An aspartate on a loop of the YcfA family protein marks the site considered here, which also takes in a strand arginine, a helical glutamate and a patch of nonpolar side chains. The binder is a 119-residue nanobody, numbered sequentially rather than by an antibody scheme. However plausible, the structures and binding effects described are computed predictions, not measurements.

Target sequence: MTKIPRSVKPAELVRALKKEGFVVDRQTGSHARLKHPDGRATSIALHPKPVFHGTLRKILKEVDVSVEILQKLLK

Starting nanobody: EVQLVESGGGLVQPGGSLRLSCAASGFTISKYSMSWVRQAPGKGLEWIGRIYVFGLVEYNPSLKSLVTISRDNSKNTLYLQMNSLRAEDTATYYCARGAIRGGIRADIWGQGTTVTVSS

Predicted complex (target, then binder):
Amino acid sequence: MTKIPRSVKPAELVRALKKEGFVVDRQTGSHARLKHPDGRATSIALHPKPVFHGTLRKILKEVDVSVEILQKLLK
Amino acid sequence: EVQLVESGGGLVQPGGSLRLSCAASGFTISKYSMSWVRQAPGKGLEWIGRIYVFGLVEYNPSLKSLVTISRDNSKNTLYLQMNSLRAEDTATYYCARGAIRGGIRADIWGQGTTVTVSS
Repeated sequence: MTKIPRSVKPAELVRALKKEGFVVDRQTGSHARLKHPDGRATSIALHPKPVFHGTLRKILKEVDVSVEILQKLLK
Repeated sequence: EVQLVESGGGLVQPGGSLRLSCAASGFTISKYSMSWVRQAPGKGLEWIGRIYVFGLVEYNPSLKSLVTISRDNSKNTLYLQMNSLRAEDTATYYCARGAIRGGIRADIWGQGTTVTVSS
């Protein structure tokens, strides 16, 4: 089982999900709402620190992306 | 109109190989994640794998050695190559647009193509 990464920053996560076809639907100064045309959606708090692993796990479940696939998207 | 049409099913002997096709119309296949799913007679749906927009393929671990998913963007077509087929692979095979794994349902399904593995 691949371990969840602990060094992924919000901006990097947004860029990774854009590679998978998500688009920013709405952004406040503190959050980005990402949507995919197939109906998947999530919200990502925008801050300079890495995403907490519990929050990252929740986001990955909402976007239906495995940890293994996320690691590939981040490259 | 958005449509997925599977083809290439049929009767195959144990140990044989078969390639299924899924022709998409009404949308560009490379802009969506696409999945293959199967349903054996009297059983529930079993996820086979998914090709992501960025091109990586994720497989059901129990099927990974038997199947290969690919797409040809110039033909707007998804493929499932199956090898070393066994009777337990007898099923109706569906392609679907979207994420099946993880609780998000696919928004477009094909009609299915039937594969029968029998001597």

Initially, binder Arg50 in CDR2 forms a salt bridge with that aspartate, target Asp64, while Tyr52, Phe54 and Leu56 gather around target Ile69. Tyr32 in CDR1 covers target His36, Pro37 and Asp38.

The Val57Thr variant is predicted to bind about as strongly as the starting design. This CDR2 valine has no steady target contact, and threonine only grazes target Ile69, suggesting a peripheral position. The substitution is not kept.

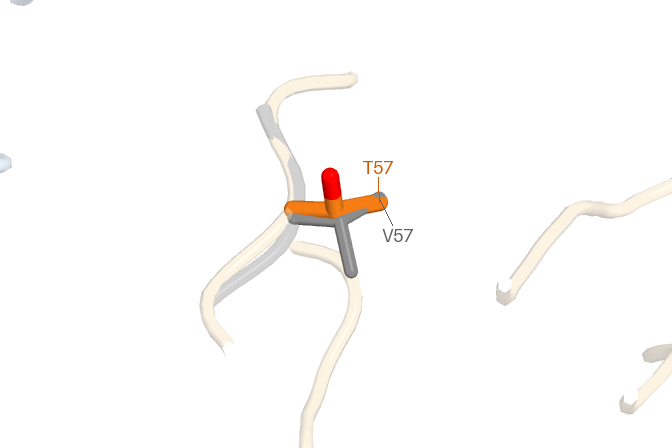
Val57Thr, with the old side chain gray and the new orange; target residues, blue in other close-ups, are too distant to appear. Here and below, any dashes link polar atoms that lie close in one sampled model; a bond that most other predictions lack is treated as absent in the text.

For Ser33Leu with Gly102His, modelled binding stays put. Leucine in CDR1 rests against target Arg40, which serine only brushes, while His102 in CDR3 finds no lasting partner. Binder Tyr52 gains contact with target Val65, but binder Arg50 loses its hydrogen bond to the Asp64 backbone, so gains and losses may cancel. Neither substitution is retained.

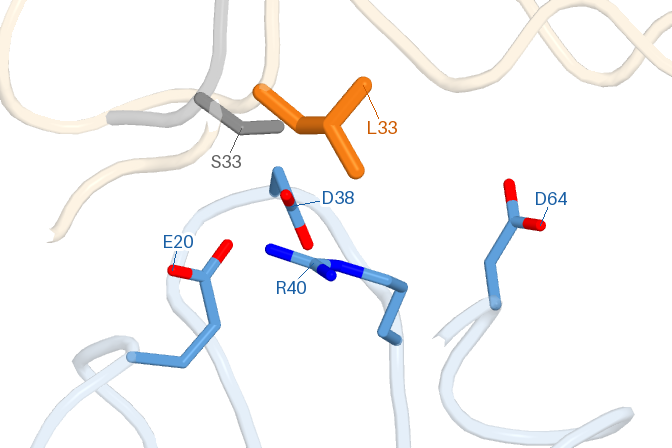
Ser33Leu with target Glu20, Asp38, Arg40 and Asp64.

The expectation for Gly102Asn is essentially unchanged binding. Asparagine, like glycine, merely skims target Asp64, and its amide adds no hydrogen bond. Glycine stays.

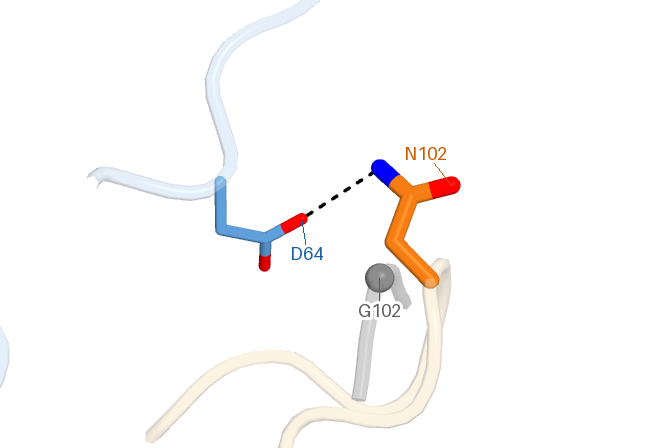
Gly102Asn beside target Asp64.

The computed effect of Arg50Asp with Tyr52Gln is lower affinity, and the pair is rejected. No reliable pose emerges, so the new contacts are unknown. Aspartate would put a negative charge where arginine pairs with target Asp64, and glutamine removes the ring lying against target Glu20 and Ile69; either could be responsible.

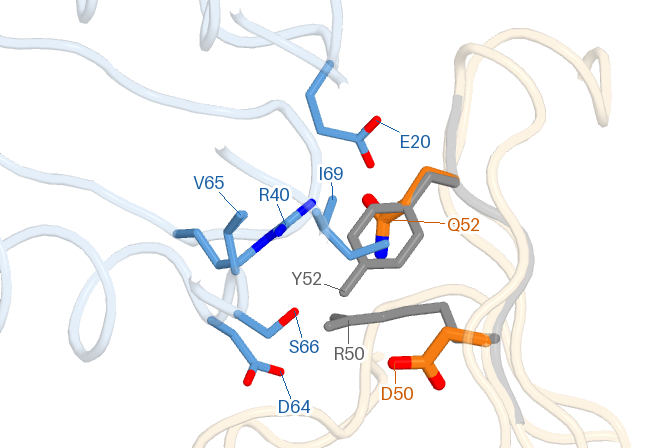
Arg50Asp and Tyr52Gln laid onto the earlier pose, near target Glu20, Arg40, Asp64 and Ile69.

The variant combining Ser33Leu and Ile104Phe is expected to bind much as the working design does. Leucine again meets target Arg40, and binder Tyr52 gains a hydrogen bond to the target Asp64 backbone, without evident benefit. Neither side chain at CDR3 position 104 steadily engages the target. The starting sequence stands.

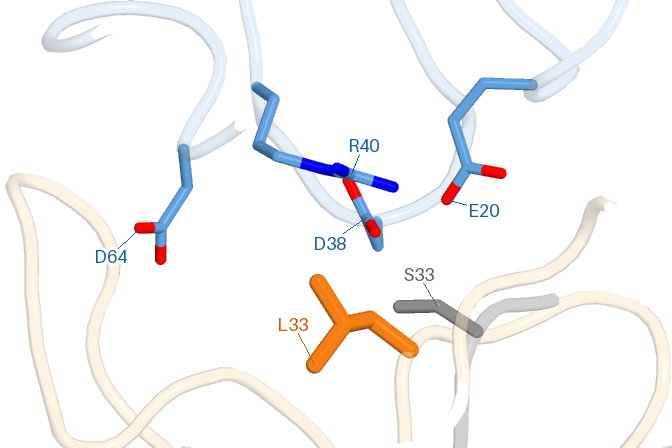
Ser33Leu among target Glu20, Asp38, Arg40 and Asp64.

With Ser33Glu and Tyr52Lys, predicted binding goes down. The complex cannot be placed with confidence, so any explanation is tentative: glutamate would lie near the target's acidic Glu20 and Asp38 as well as Arg40, and lysine offers target Ile69 no flat aromatic face. Both are discarded.

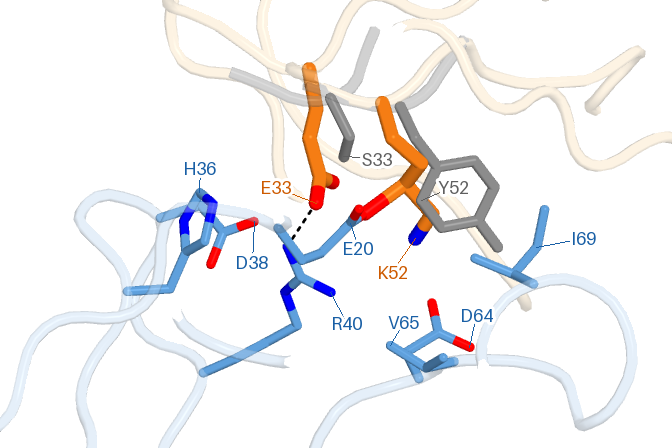
Ser33Glu and Tyr52Lys with target Glu20, Asp38, Arg40 and Ile69.

Tyr52Glu alone is expected to weaken binding, again without a dependable pose. Tyrosine lies against target Glu20 and Ile69, where a carboxylate would plausibly repel the first and cover the second poorly. The tyrosine remains.

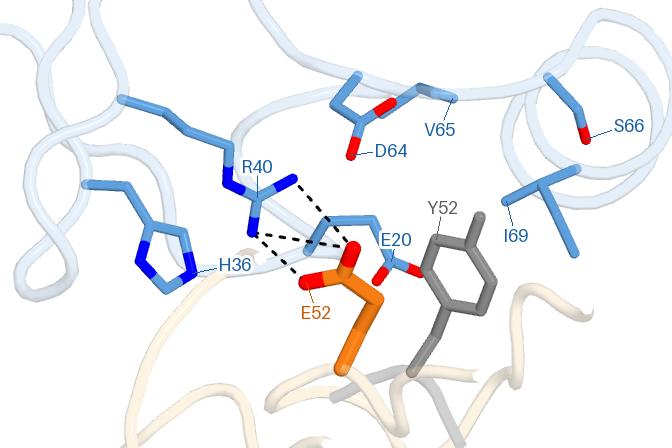
Tyr52Glu with target Glu20, Asp64, Val65 and Ile69.

Together, Ala99Pro and Ile104Phe raise predicted affinity, and both enter the working design. In CDR3, alanine touches only target Asp64, whereas proline also reaches Asp38 and Arg40. Backbone hydrogen bonds appear from binder Lys31 to target His36 and from binder Ile100 to target Asp64. Proline's ring may steady the loop, but Phe104, though lacking a stable contact, could also contribute.

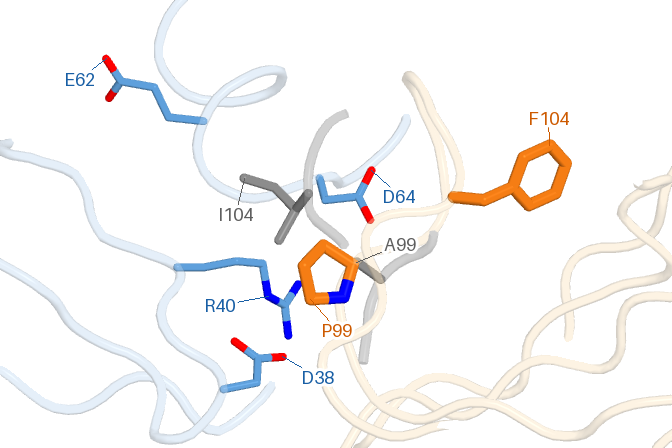
Ala99Pro and Ile104Phe with target Asp38, Arg40, Glu62 and Asp64.

The Tyr32Pro variant is predicted to bind far less strongly and is dropped. Tyrosine spans target His36, Pro37 and Asp38, while proline scarcely reaches His36 and Asp38. The binder also loses the Lys31 hydrogen bond and Pro99's contact with target Asp64, suggesting a disturbance that extends beyond the missing aromatic ring.

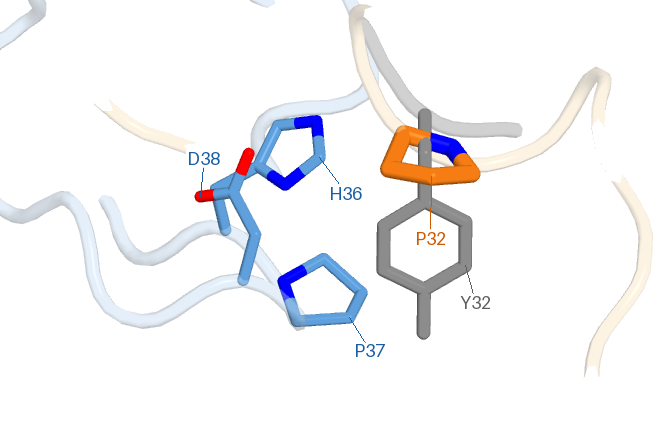
Tyr32Pro against target His36, Pro37 and Asp38.

For Phe54Ala, computed binding goes up, and alanine is carried forward. The phenyl ring's contacts with target Lys19, Ile69 and Leu73 disappear, but the backbone hydrogen bond to target Glu20 survives, and binder Leu56 now reaches Leu73. A smaller residue may let CDR2 settle more comfortably against the helices.

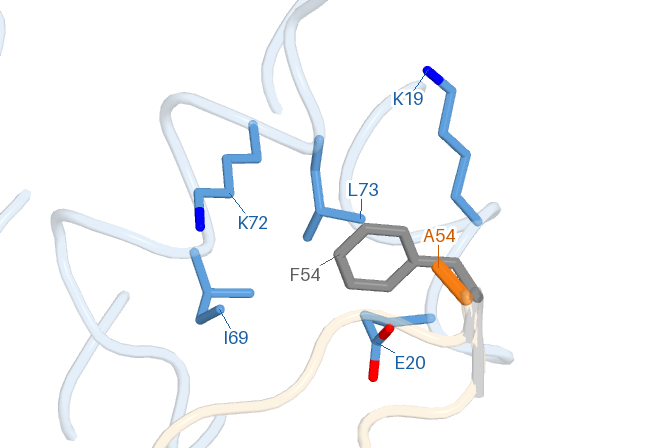
Phe54Ala with target Lys19, Glu20, Ile69, Lys72 and Leu73.

The expectation for Tyr52Met with Ile100Lys is much weaker binding. Methionine keeps tyrosine's contacts with target Glu20 and Ile69 but loses Val65, while lysine preserves the backbone hydrogen bond to target Asp64. A flexible chain may replace a rigid ring poorly, although these modest changes do not explain so large a loss. Neither is kept.

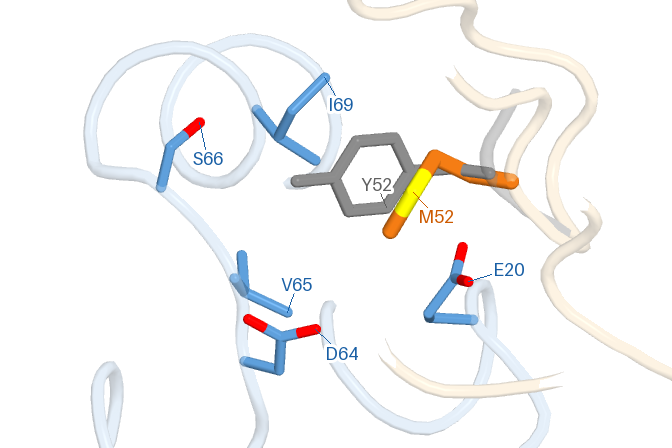
Tyr52Met with target Glu20, Val65 and Ile69.

The modelled effect of Val53Ile with Ala54Tyr is sharply lower affinity, and the pair is rejected. Isoleucine adds contact with target His36, tyrosine meets target Lys19 and Leu73, and both retain their backbone hydrogen bonds to Glu20. Crowding in CDR2 would fit the earlier gain from alanine, though the two substitutions cannot be separated.

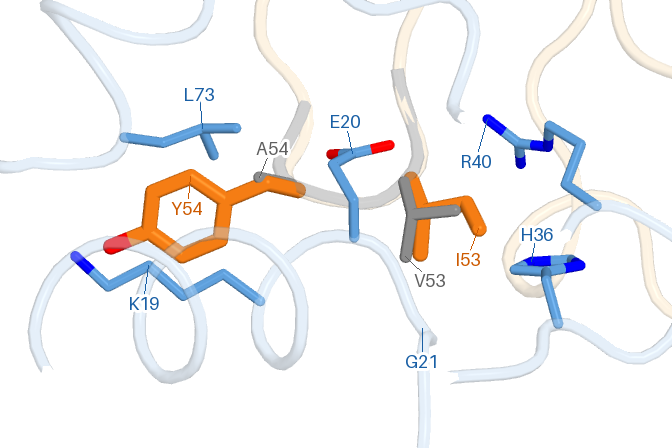
Val53Ile and Ala54Tyr with target Lys19, Glu20, His36 and Leu73.

The variant carrying Glu58Asp and Arg101Tyr is predicted to bind less strongly and is set aside. In CDR2, either acid hydrogen-bonds to target Ser66, touches Ile69 and lies near the like-charged Glu68. In CDR3, tyrosine rests on target Asp64 as arginine does. The contacts do not explain the decline, though losing a positive charge beside Asp64 might matter.

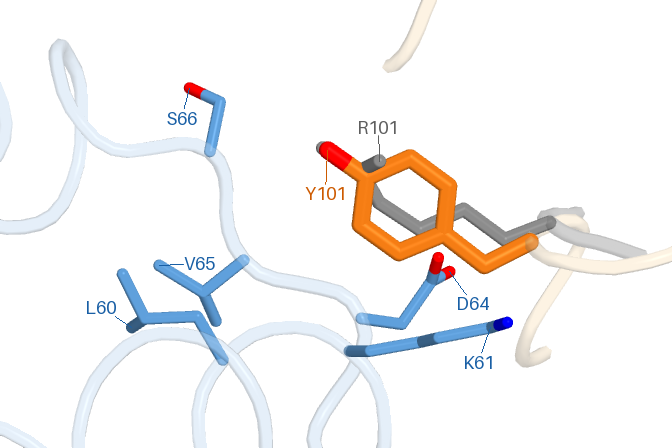
Arg101Tyr with target Leu60, Lys61, Asp64, Val65 and Ser66.

With Ser33Leu and Tyr52Asn, modelled binding falls. Leucine meets target Arg40, and asparagine hydrogen-bonds to target Glu20 but abandons Val65 and Ile69. Binder Val53 and Ala54 lose their backbone hydrogen bonds to Glu20, so the new polar contact appears to come at the expense of existing ones. The working design is unchanged.

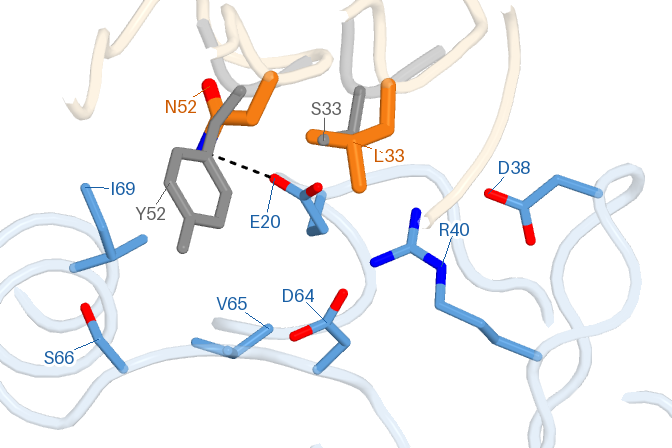
Ser33Leu and Tyr52Asn with target Glu20, Arg40, Val65 and Ile69.

Arg101Lys is expected to leave binding about the same. Both side chains are long and positive, and both lie against target Asp64, which may make them interchangeable here. Arginine is retained.

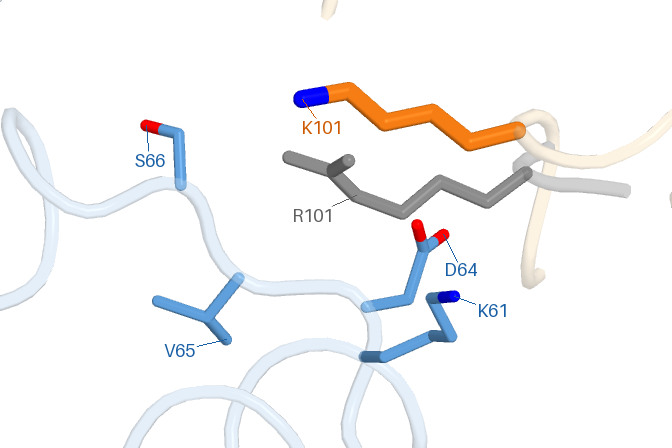
Arg101Lys with target Lys61, Asp64, Val65 and Ser66.

On its own, Ser33Leu raises predicted affinity and joins the working design. Serine's glancing touch on target Arg40 becomes firm contact, plausibly because leucine can lie along the arginine's nonpolar stem. This points to Tyr52Asn as the source of that pair's loss. The earlier neutral results with leucine involve other partners and a different background.

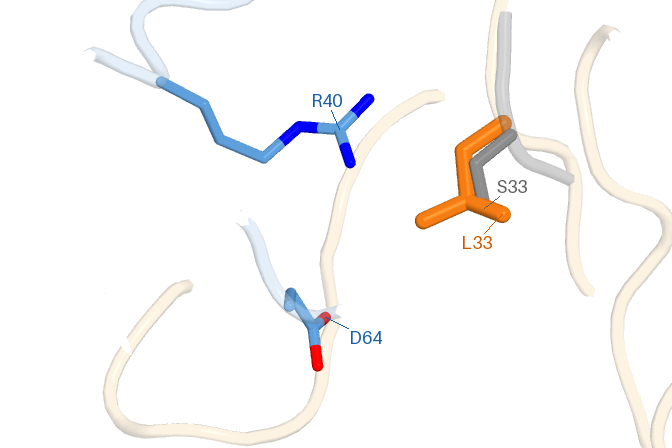
Ser33Leu beside target Arg40 and Asp64.

The variant with Ala106Gly and Asp107Ala is predicted to bind more strongly, and both are kept. Neither CDR3 position steadily contacts the target before or after. Binder Phe104, however, now rests on target Asp38 and Gly39, while Pro99 releases Asp38. The benefit therefore seems indirect, perhaps a rearrangement of the loop that brings the ring to the surface.

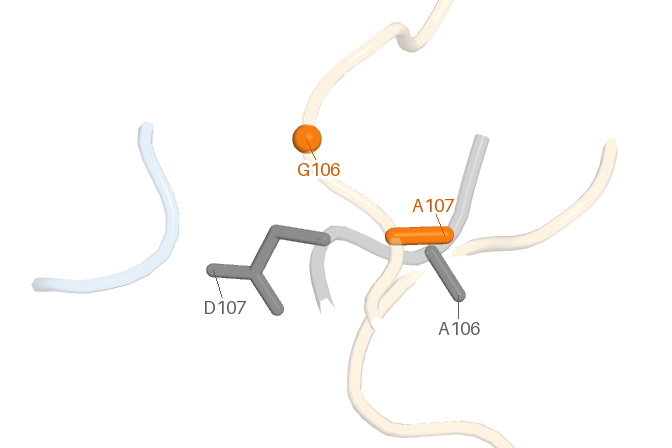
Ala106Gly and Asp107Ala, with no target residue near enough to be drawn.

This variant is the best overall, carrying Ser33Leu, Phe54Ala, Ala99Pro, Ile104Phe, Ala106Gly and Asp107Ala. It is predicted to bind far better than the starting nanobody, through a confidently modelled interface.

Final nanobody: EVQLVESGGGLVQPGGSLRLSCAASGFTISKYLMSWVRQAPGKGLEWIGRIYVAGLVEYNPSLKSLVTISRDNSKNTLYLQMNSLRAEDTATYYCARGPIRGGFRGAIWGQGTTVTVSS

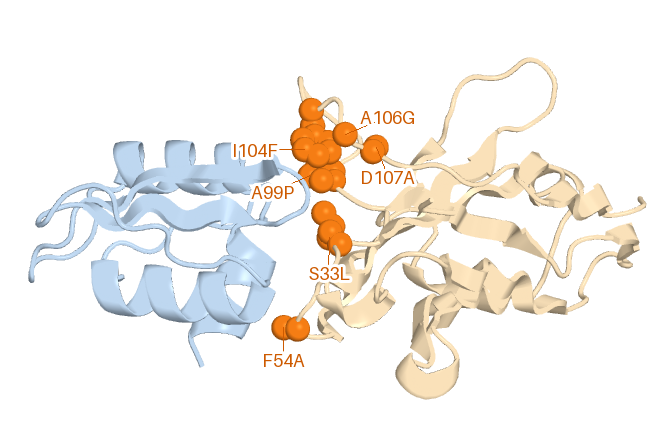
The final complex, with the target pale blue, the binder pale orange and the substituted side chains as orange spheres.

The predictions favor a binder that keeps two aromatic anchors, Tyr32 over target His36 to Asp38 and Tyr52 across target Glu20, Val65 and Ile69. Around them, the binder's positive Arg50 pairs with target Asp64, nonpolar Leu56 covers the Ile69 helix, Glu58 hydrogen-bonds to target Ser66, and the backbone at positions 53 and 54 holds target Glu20. They also favor a small residue at 54 and leucine at 33, although leucine's contact with target Arg40 is not among those of the final model. CDR3 fares best with Pro99 against target Arg40 and Asp64 and Phe104 over Asp38 to Arg40, accompanied by small, uncharged residues at 106 and 107. The predictions disfavor proline at 32 and glutamate at 52 and, on the evidence of paired substitutions only, other polar or flexible replacements for Tyr52, added bulk at 53 and 54, and loss of positive charge beside target Asp64.